# A nanobody against HesB, change by change

An aspartate on a helix of HesB, an Fe-S cluster assembly protein from Nocardioides plantarum, drew hydrogen bonds from the backbone of a designed nanobody's CDR2 loop. Structures and binding outcomes throughout this account were computed, not measured.

Target sequence: MLTLTENASTIVRDITAQPEHTETAGLRIAADGDPSSFTIAPVTGAEPADLVVEQAGATVFLDEGAAEVLDDKILDAAIDDQGRVEFALAHQA

Starting nanobody: QVKLQQSGGGLVQPGGSLRLSCAASESVFNVISMGWYRQAPGNQRELVATILSGGLTKYADSVKGRFTISRDNAKNTVYLQMNNLEPGDTAVYYCNLVYWEGPNVQGNYWGQGTQVTVSS

Predicted structure:
């Protein structure tokens, strides 16, 4: 199962905290049939077949391809020197 | 197109205070962050402070404890309160807004710049 670093949980929780969608919003990671390339975007809710990962108040939705590929990964995140959010993946042990 | 209108700034003595304001011309939905950057002559633009859409803040080490970033969502405005100013804070200060343009794509808007001069 995908896990999040403390930094990733903090950032994902913050950037998906929308008053109008507080109970259903999250960060969606999708392979869309290409496990070498993921799309990442905030969404207002999960798609019907998404795997839901919740950790430390952060919510991540994974499509079927992403769920399989990311099962042994750790998601990290940081704010770069241009004010953008960068995501990175690492292997779990 | 969103425009960021900056105000504030000017000449101040060391130890003084200034408050910068930056207003977006319209509401931006999918905002990631708003923040302040500064550039002194001959240097690269550097982060001063940023505030994420949910309120999480980040500061450059050189300004921690002296500068405070805040946001008024109703006015689409971000503020930088600058206290105990030092000559090293002299720069042009730029407001920045980062937003989700699409999946994997983050766009930004920049303000026009405001000169802050700290001089005895």
């Amino acid at each position: 199962m995908l896990t999040l670093t403390e930094n990733a949980s903090t950032i994902v929780r913050d950037i998906t905290a929308q008053p109008e969608h507080t109970e259903t919003a999250g960060l969606r990671i999708a392979a869309d049939g290409d496990p070498s390339s993921f799309t990442i975007a905030p969404v207002t809710g999960a798609e019907p077949a998404d795997l839901v990962v919740e950790q430390a108040g952060a919510t991540v939705f994974l499509d079927e391809g992403a769920a399989e590929v990311l099962d042994d990964k750790i998601l990290d995140a940081a704010i770069d020197d241009q004010g953008r959010v960068e995501f990175a993946l690492a292997h779990q042990a | 197109q969103v425009k960021l209108q900056q105000s504030g700034g000017g000449l101040v003595q060391p130890g003084g205070s200034l408050r910068l304001s930056c207003a977006a011309s319209e509401s931006v939905f999918n905002v990631i962050s708003m923040g302040w950057y500064r550039q002194a002559p001959g240097n690269q633009r550097e982060l001063v402070a940023t505030i994420l859409s949910g309120g999480l803040t980040k500061y450059a080490d050189s300004v921690k404890g002296r500068f405070t970033i805040s946001r008024d969502n109703a006015k689409n405005t971000v503020y930088l309160q600058m206290n105990n100013l030092e000559p090293g804070d002299t720069a042009v200060y730029y407001c920045n807004l980062v937003y989700w343009e699409g999946p994997n794509v983050q766009g930004n808007y920049w303000g026009q710049g405001t000169q802050v001069t700290v001089s005895s």

That aspartate was D14. Nearby, the target's I79 to V85 segment met all three CDRs and the framework, while its F38 to P42 stretch met CDR3. Numbering is sequential along each chain, not by antibody convention. Each trial changed the binder and was compared with the incumbent, the best design so far.

## N108V

N108, in CDR3, only grazed the target's R84. With N108V, the complex was predicted to form more readily, and this became the incumbent. Valine packed against R84, probably favoring the nonpolar stem of the arginine. The binder's N96 and W110 also gained contacts with the target's Q82.

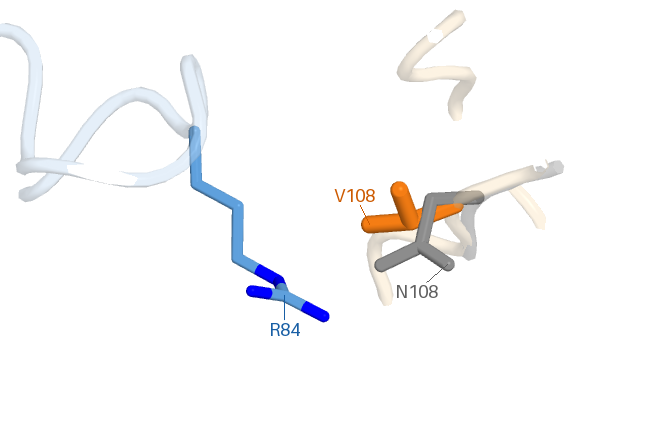
N108V beside R84, with the old side chain gray, the new one orange and target residues blue. Only one of the repeated predictions is pictured each time, with dashes for its possible hydrogen bonds; the discussion ignores those that don't recur across predictions.

## I32F

I32, in CDR1, lightly touched the target's I15, G83 and V85. Introducing I32F gave much looser predicted binding. The ring packed against I15, R84 and V85, so the contacts alone did not explain the loss; it may have been too bulky for the space.

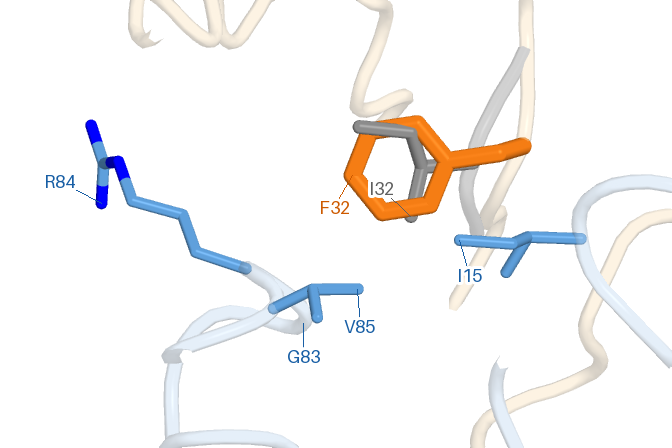
I32F with the target's I15, G83, R84 and V85.

## L52H+N104L+V108M

L52, in CDR2, rested on the target's D14 and I79. In CDR3, N104 touched T39 and hydrogen-bonded to the backbone of F38 and I40, while V108 lay against R84. Together the changes severely compromised predicted affinity. No reliable binding pose emerged, and no single change could be blamed.

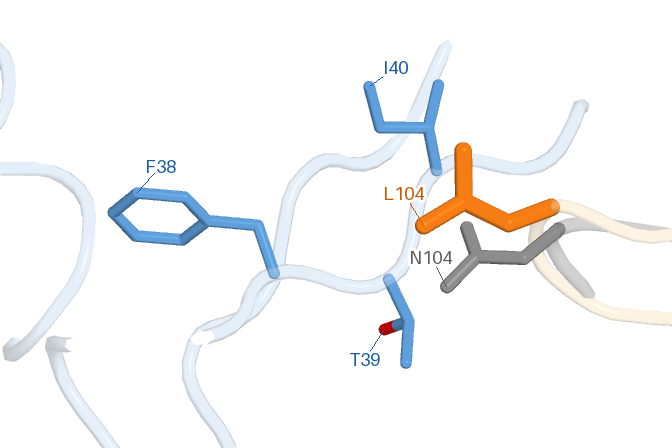
N104L with the target's F38, T39 and I40.

## L56G

L56, in CDR2, packed against the target's T10 and D14 and bonded to D14 through its backbone. L56G was predicted to be about indistinguishable from the incumbent and was not kept. Glycine retained that bond, but the binder's S53, G54 and G55 lost their backbone bonds to D14. S53 instead bonded to D14's backbone and L52 reached the target's I11, which may have compensated.

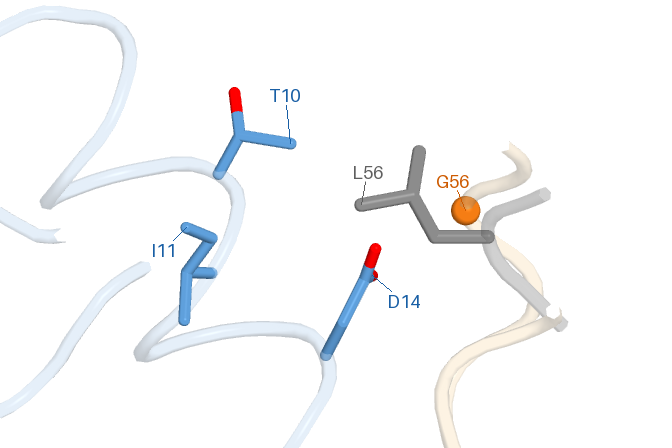
L56G with the target's T10, I11 and D14.

## K58I

K58, in CDR2, hydrogen-bonded to the backbone of the target's I79. With K58I, the complex was expected to form more readily, and the change was carried forward. Isoleucine packed against I79 instead. Joining two hydrophobic side chains was probably worth more than a hydrogen bond from a flexible lysine, for which water competes.

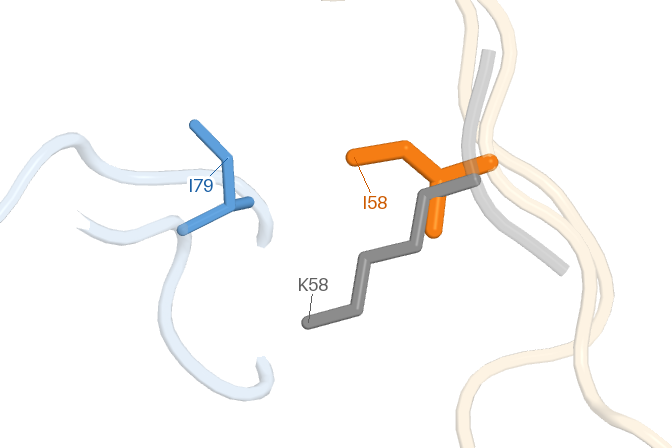
K58I beside the target's I79.

## Q106Y

Q106, in CDR3, lay against the target's R84 and hydrogen-bonded to the backbone of V85. Introducing Q106Y led to far looser modelled binding. Tyrosine kept both interactions, and the binder gained contacts with Q18 and A41, but V108 left R84 and W110 left Q82. The larger side chain may have unsettled the neighboring packing.

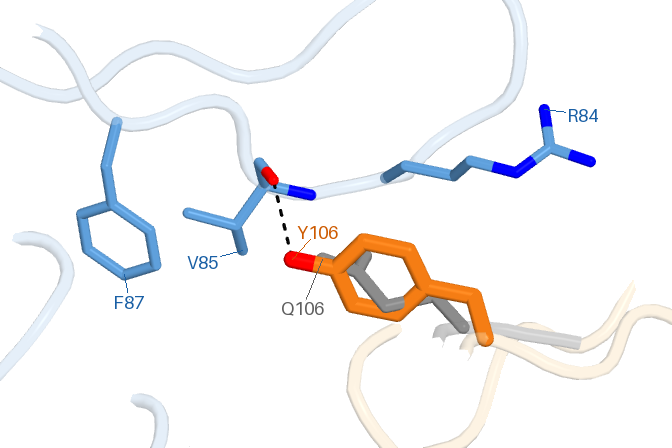
Q106Y with the target's R84, V85 and F87.

## G54L

G54, in CDR2, made backbone hydrogen bonds with the target's D14, including one to its main chain. G54L sharply reduced predicted affinity. Leucine packed against D14 and A17 and remained bonded to D14, but the link between main chains disappeared. The loop probably depended on a conformation that glycine adopts more easily than other residues.

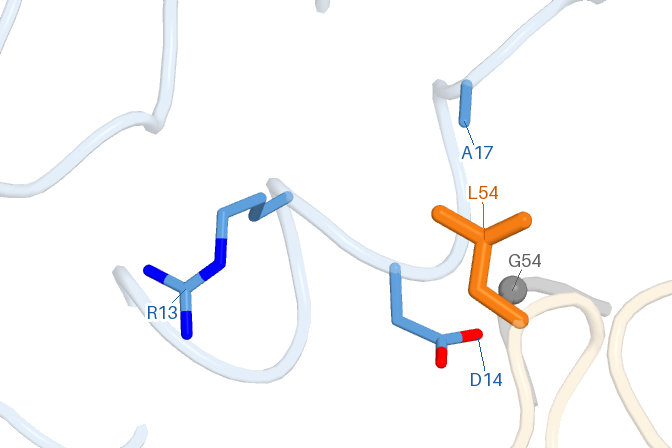
G54L with the target's R13, D14 and A17.

## L52N

L52 spanned the target's D14 and I79. L52N was computed to bind far more loosely than the incumbent. Asparagine touched D14 and hydrogen-bonded to it but no longer reached I79. The binder's S33 and Y37 also lost their bonds to G83, and S53 its bond to D14. A nonpolar bridge between helix and strand apparently mattered more than the new polar contact.

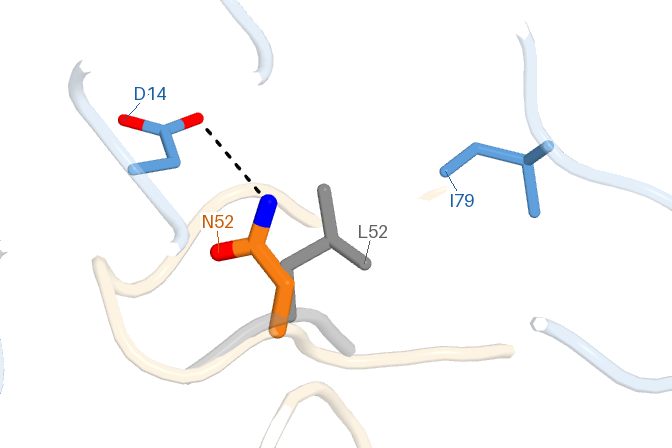
L52N with the target's D14 and I79.

## S33L

S33, in CDR1, hydrogen-bonded to the backbone of the target's G83. With S33L, the complex was predicted to form less readily. Leucine packed against I79 but had no hydroxyl to offer G83, and the binder's Y37 lost its packing on Q82. New nonpolar contacts, including those of L52 with the target's I11 and I15, apparently did not repay these losses.

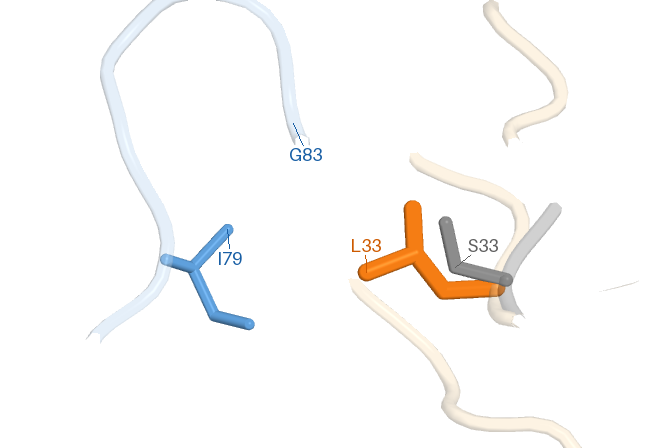
S33L with the target's I79 and G83.

## V98L

V98, in CDR3, sat against the target's G83 and R84. Introducing V98L produced much looser predicted binding. Leucine touched the same residues, but the binder's S33 lost G83, V108 lost R84, and G54 lost its bond to D14's main chain. In such close quarters, a longer side chain may have pushed the surfaces apart.

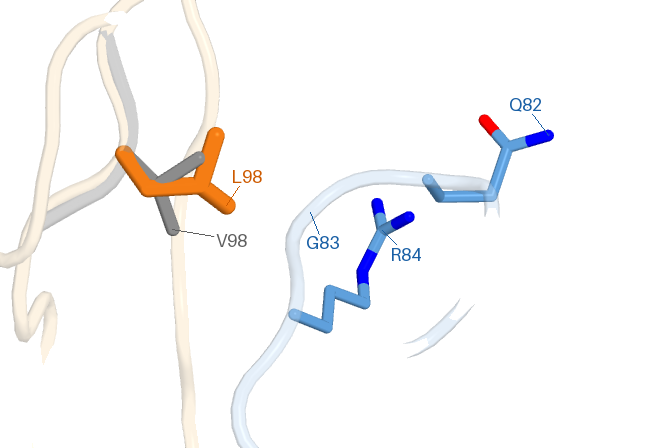
V98L with the target's Q82, G83 and R84.

## S53T+G54T+N96D

The backbones of S53 and G54 bonded to the target's D14, while N96, in CDR3, bonded to the backbone of Q82. The combination greatly weakened predicted affinity, and the complex could not be modelled with confidence. Losing the glycine was a plausible cause, given G54L, but aspartate also lacks asparagine's hydrogen-bond donor, and the effects could not be separated.

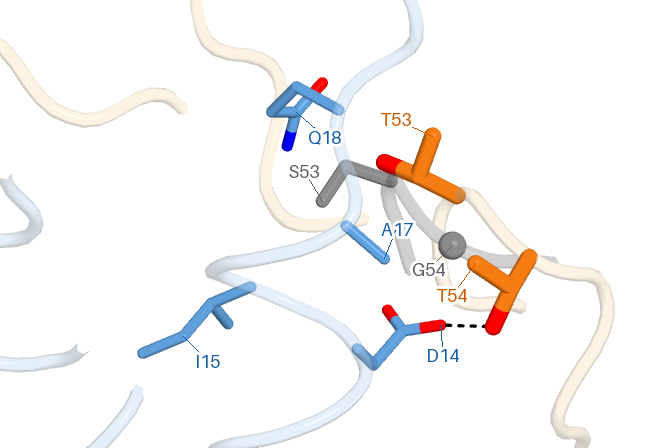
S53T+G54T with the target's D14, I15, A17 and Q18.

## S53P

S53 bonded to the target's D14 through its backbone. S53P was predicted to bind about as well as the incumbent, which stayed in place. Proline, lacking a backbone NH, gave up that bond but packed against I15. The binder's I32 and W100 gained contact with V85, while V108 and W110 lost R84 and Q82. Gains and losses seemed to cancel.

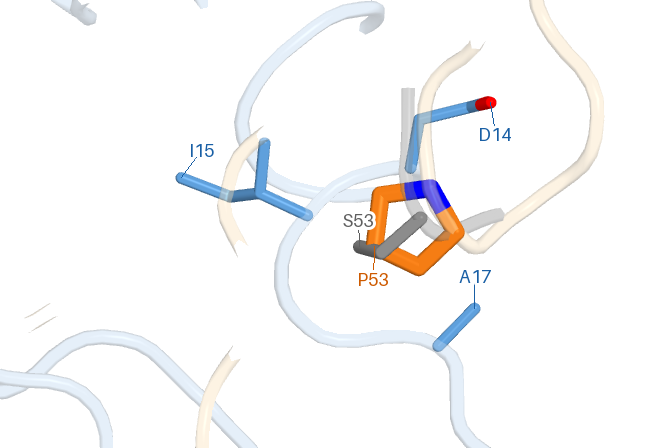
S53P with the target's D14, I15 and A17.

## F29S+N30L+S53I

F29 and N30, in CDR1, had no lasting contact with the target, and S53 offered its backbone to D14. With these changes, the complex was expected to form more readily, and all three entered the incumbent.

L30 packed against the target's P42, and I53 reached I15 while keeping the bond to D14 that proline had lost. S29 made no lasting contact, and G54 lost its bond to D14's main chain. The added hydrophobic packing was a likely benefit, though no change was tested alone.

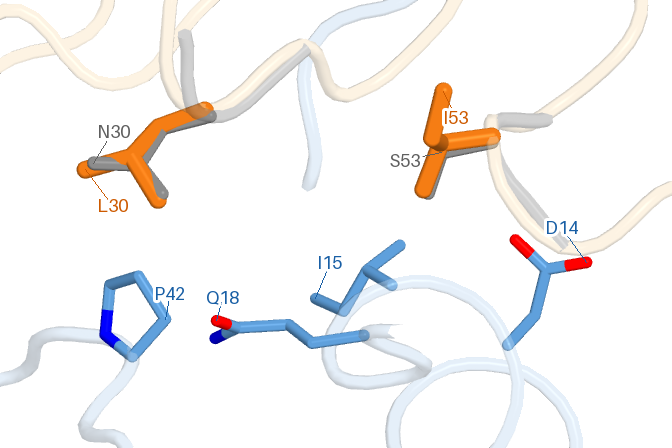
N30L+S53I with the target's D14, I15, Q18 and P42.

## G102E

G102, in CDR3, had no persistent target contact. Introducing G102E left predicted binding steady, and the change was not kept. Glutamate likewise found no partner and probably faced solvent. The binder's W100 lost contact with the target's L27 at no evident cost.

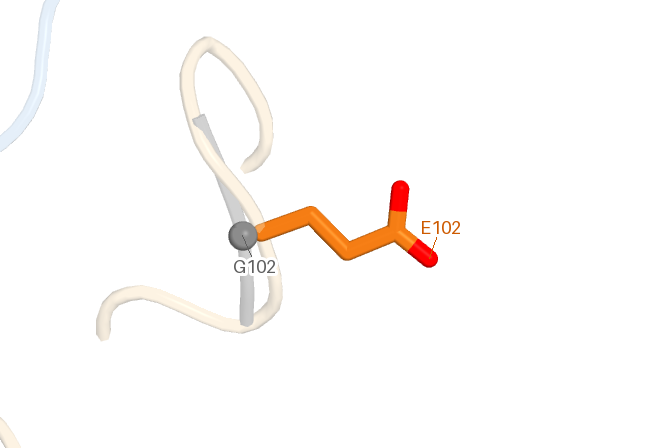
G102E, with no target residue close enough to be drawn.

## Q106R

Q106 still lay against the target's R84 and bonded to the backbone of V85. Q106R cut predicted affinity heavily. Arginine kept the bond but lost the packing on R84, and CDR3 contacts shifted: V98 left G83, and W100 traded L27 for A41 and F87. Repulsion between the arginines may have contributed, but neutral tyrosine had also fared badly, suggesting a fit specific to glutamine's size and shape.

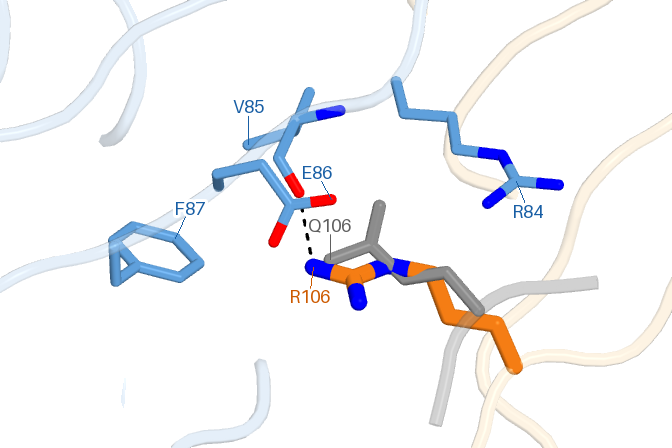
Q106R with the target's R84, V85, E86 and F87.

## G54L+I58V+W100F

G54 bonded to the target's D14, I58 packed against I79, and W100, in CDR3, covered L27, I40, P42 and V85. The combination was modelled as far looser than the incumbent and was dropped.

L54 kept its D14 bond and packed against R13, D14 and A17, but the binder's G55 and L56 lost their D14 bonds and I53 left I15. V58 fell short of I79. F100 kept P42 and V85 and touched I15, but missed L27 and I40. G54L had already been costly alone, so the share of the two smaller side chains remained uncertain.

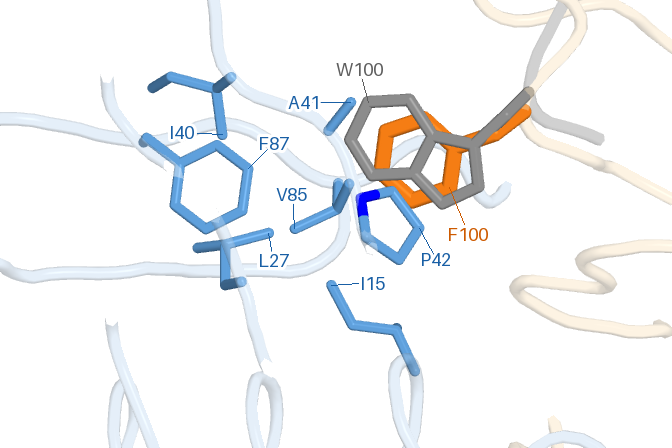
W100F with the target's I15, L27, I40, P42 and V85.

## The resulting design

The best design combined N108V, K58I and F29S+N30L+S53I. It was predicted to bind far better than the starting nanobody, with a confidently modelled interface.

Final sequence: QVKLQQSGGGLVQPGGSLRLSCAASESVSLVISMGWYRQAPGNQRELVATILIGGLTIYADSVKGRFTISRDNAKNTVYLQMNNLEPGDTAVYYCNLVYWEGPNVQGVYWGQGTQVTVSS

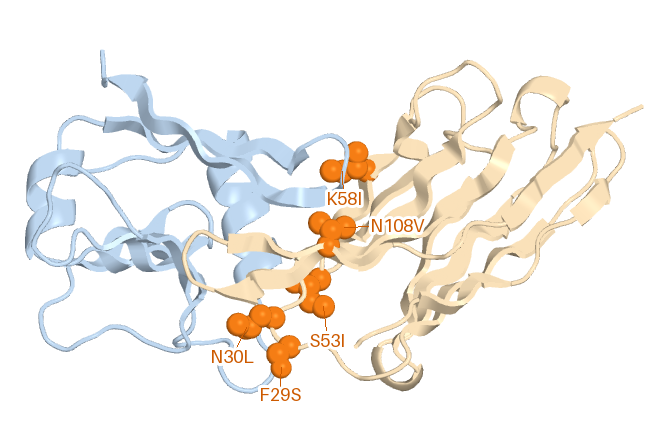
The final complex, with the target pale blue, the binder pale orange and side chains that differ from the start as orange spheres.

## What HesB wants from a binder

At the target's D14, the predictions favored a CDR2 loop offering backbone hydrogen bonds, with glycine at binder position 54; the side chain at 56 was dispensable. Around it they favored aliphatic packing: L52 and I58 against the target's I79, and V108 against R84. The binder's I53 on I15 and L30 on P42 fitted this pattern, though they were supported only jointly.

At the target's Q82 to V85 backbone, the predictions favored small S33, compact V98 and glutamine at 106. The binder's Y37 and N96 added hydrogen bonds there, N104 bonded to the backbone of F38 and I40, and W100 covered a hydrophobic patch, but none of these four was changed alone.

The predictions disfavored extra bulk at binder positions 32, 33, 54, 98 and 106, and a polar residue at 52. Hydrophobic additions looked most promising where they reached a nonpolar target surface without disturbing the contacts around them.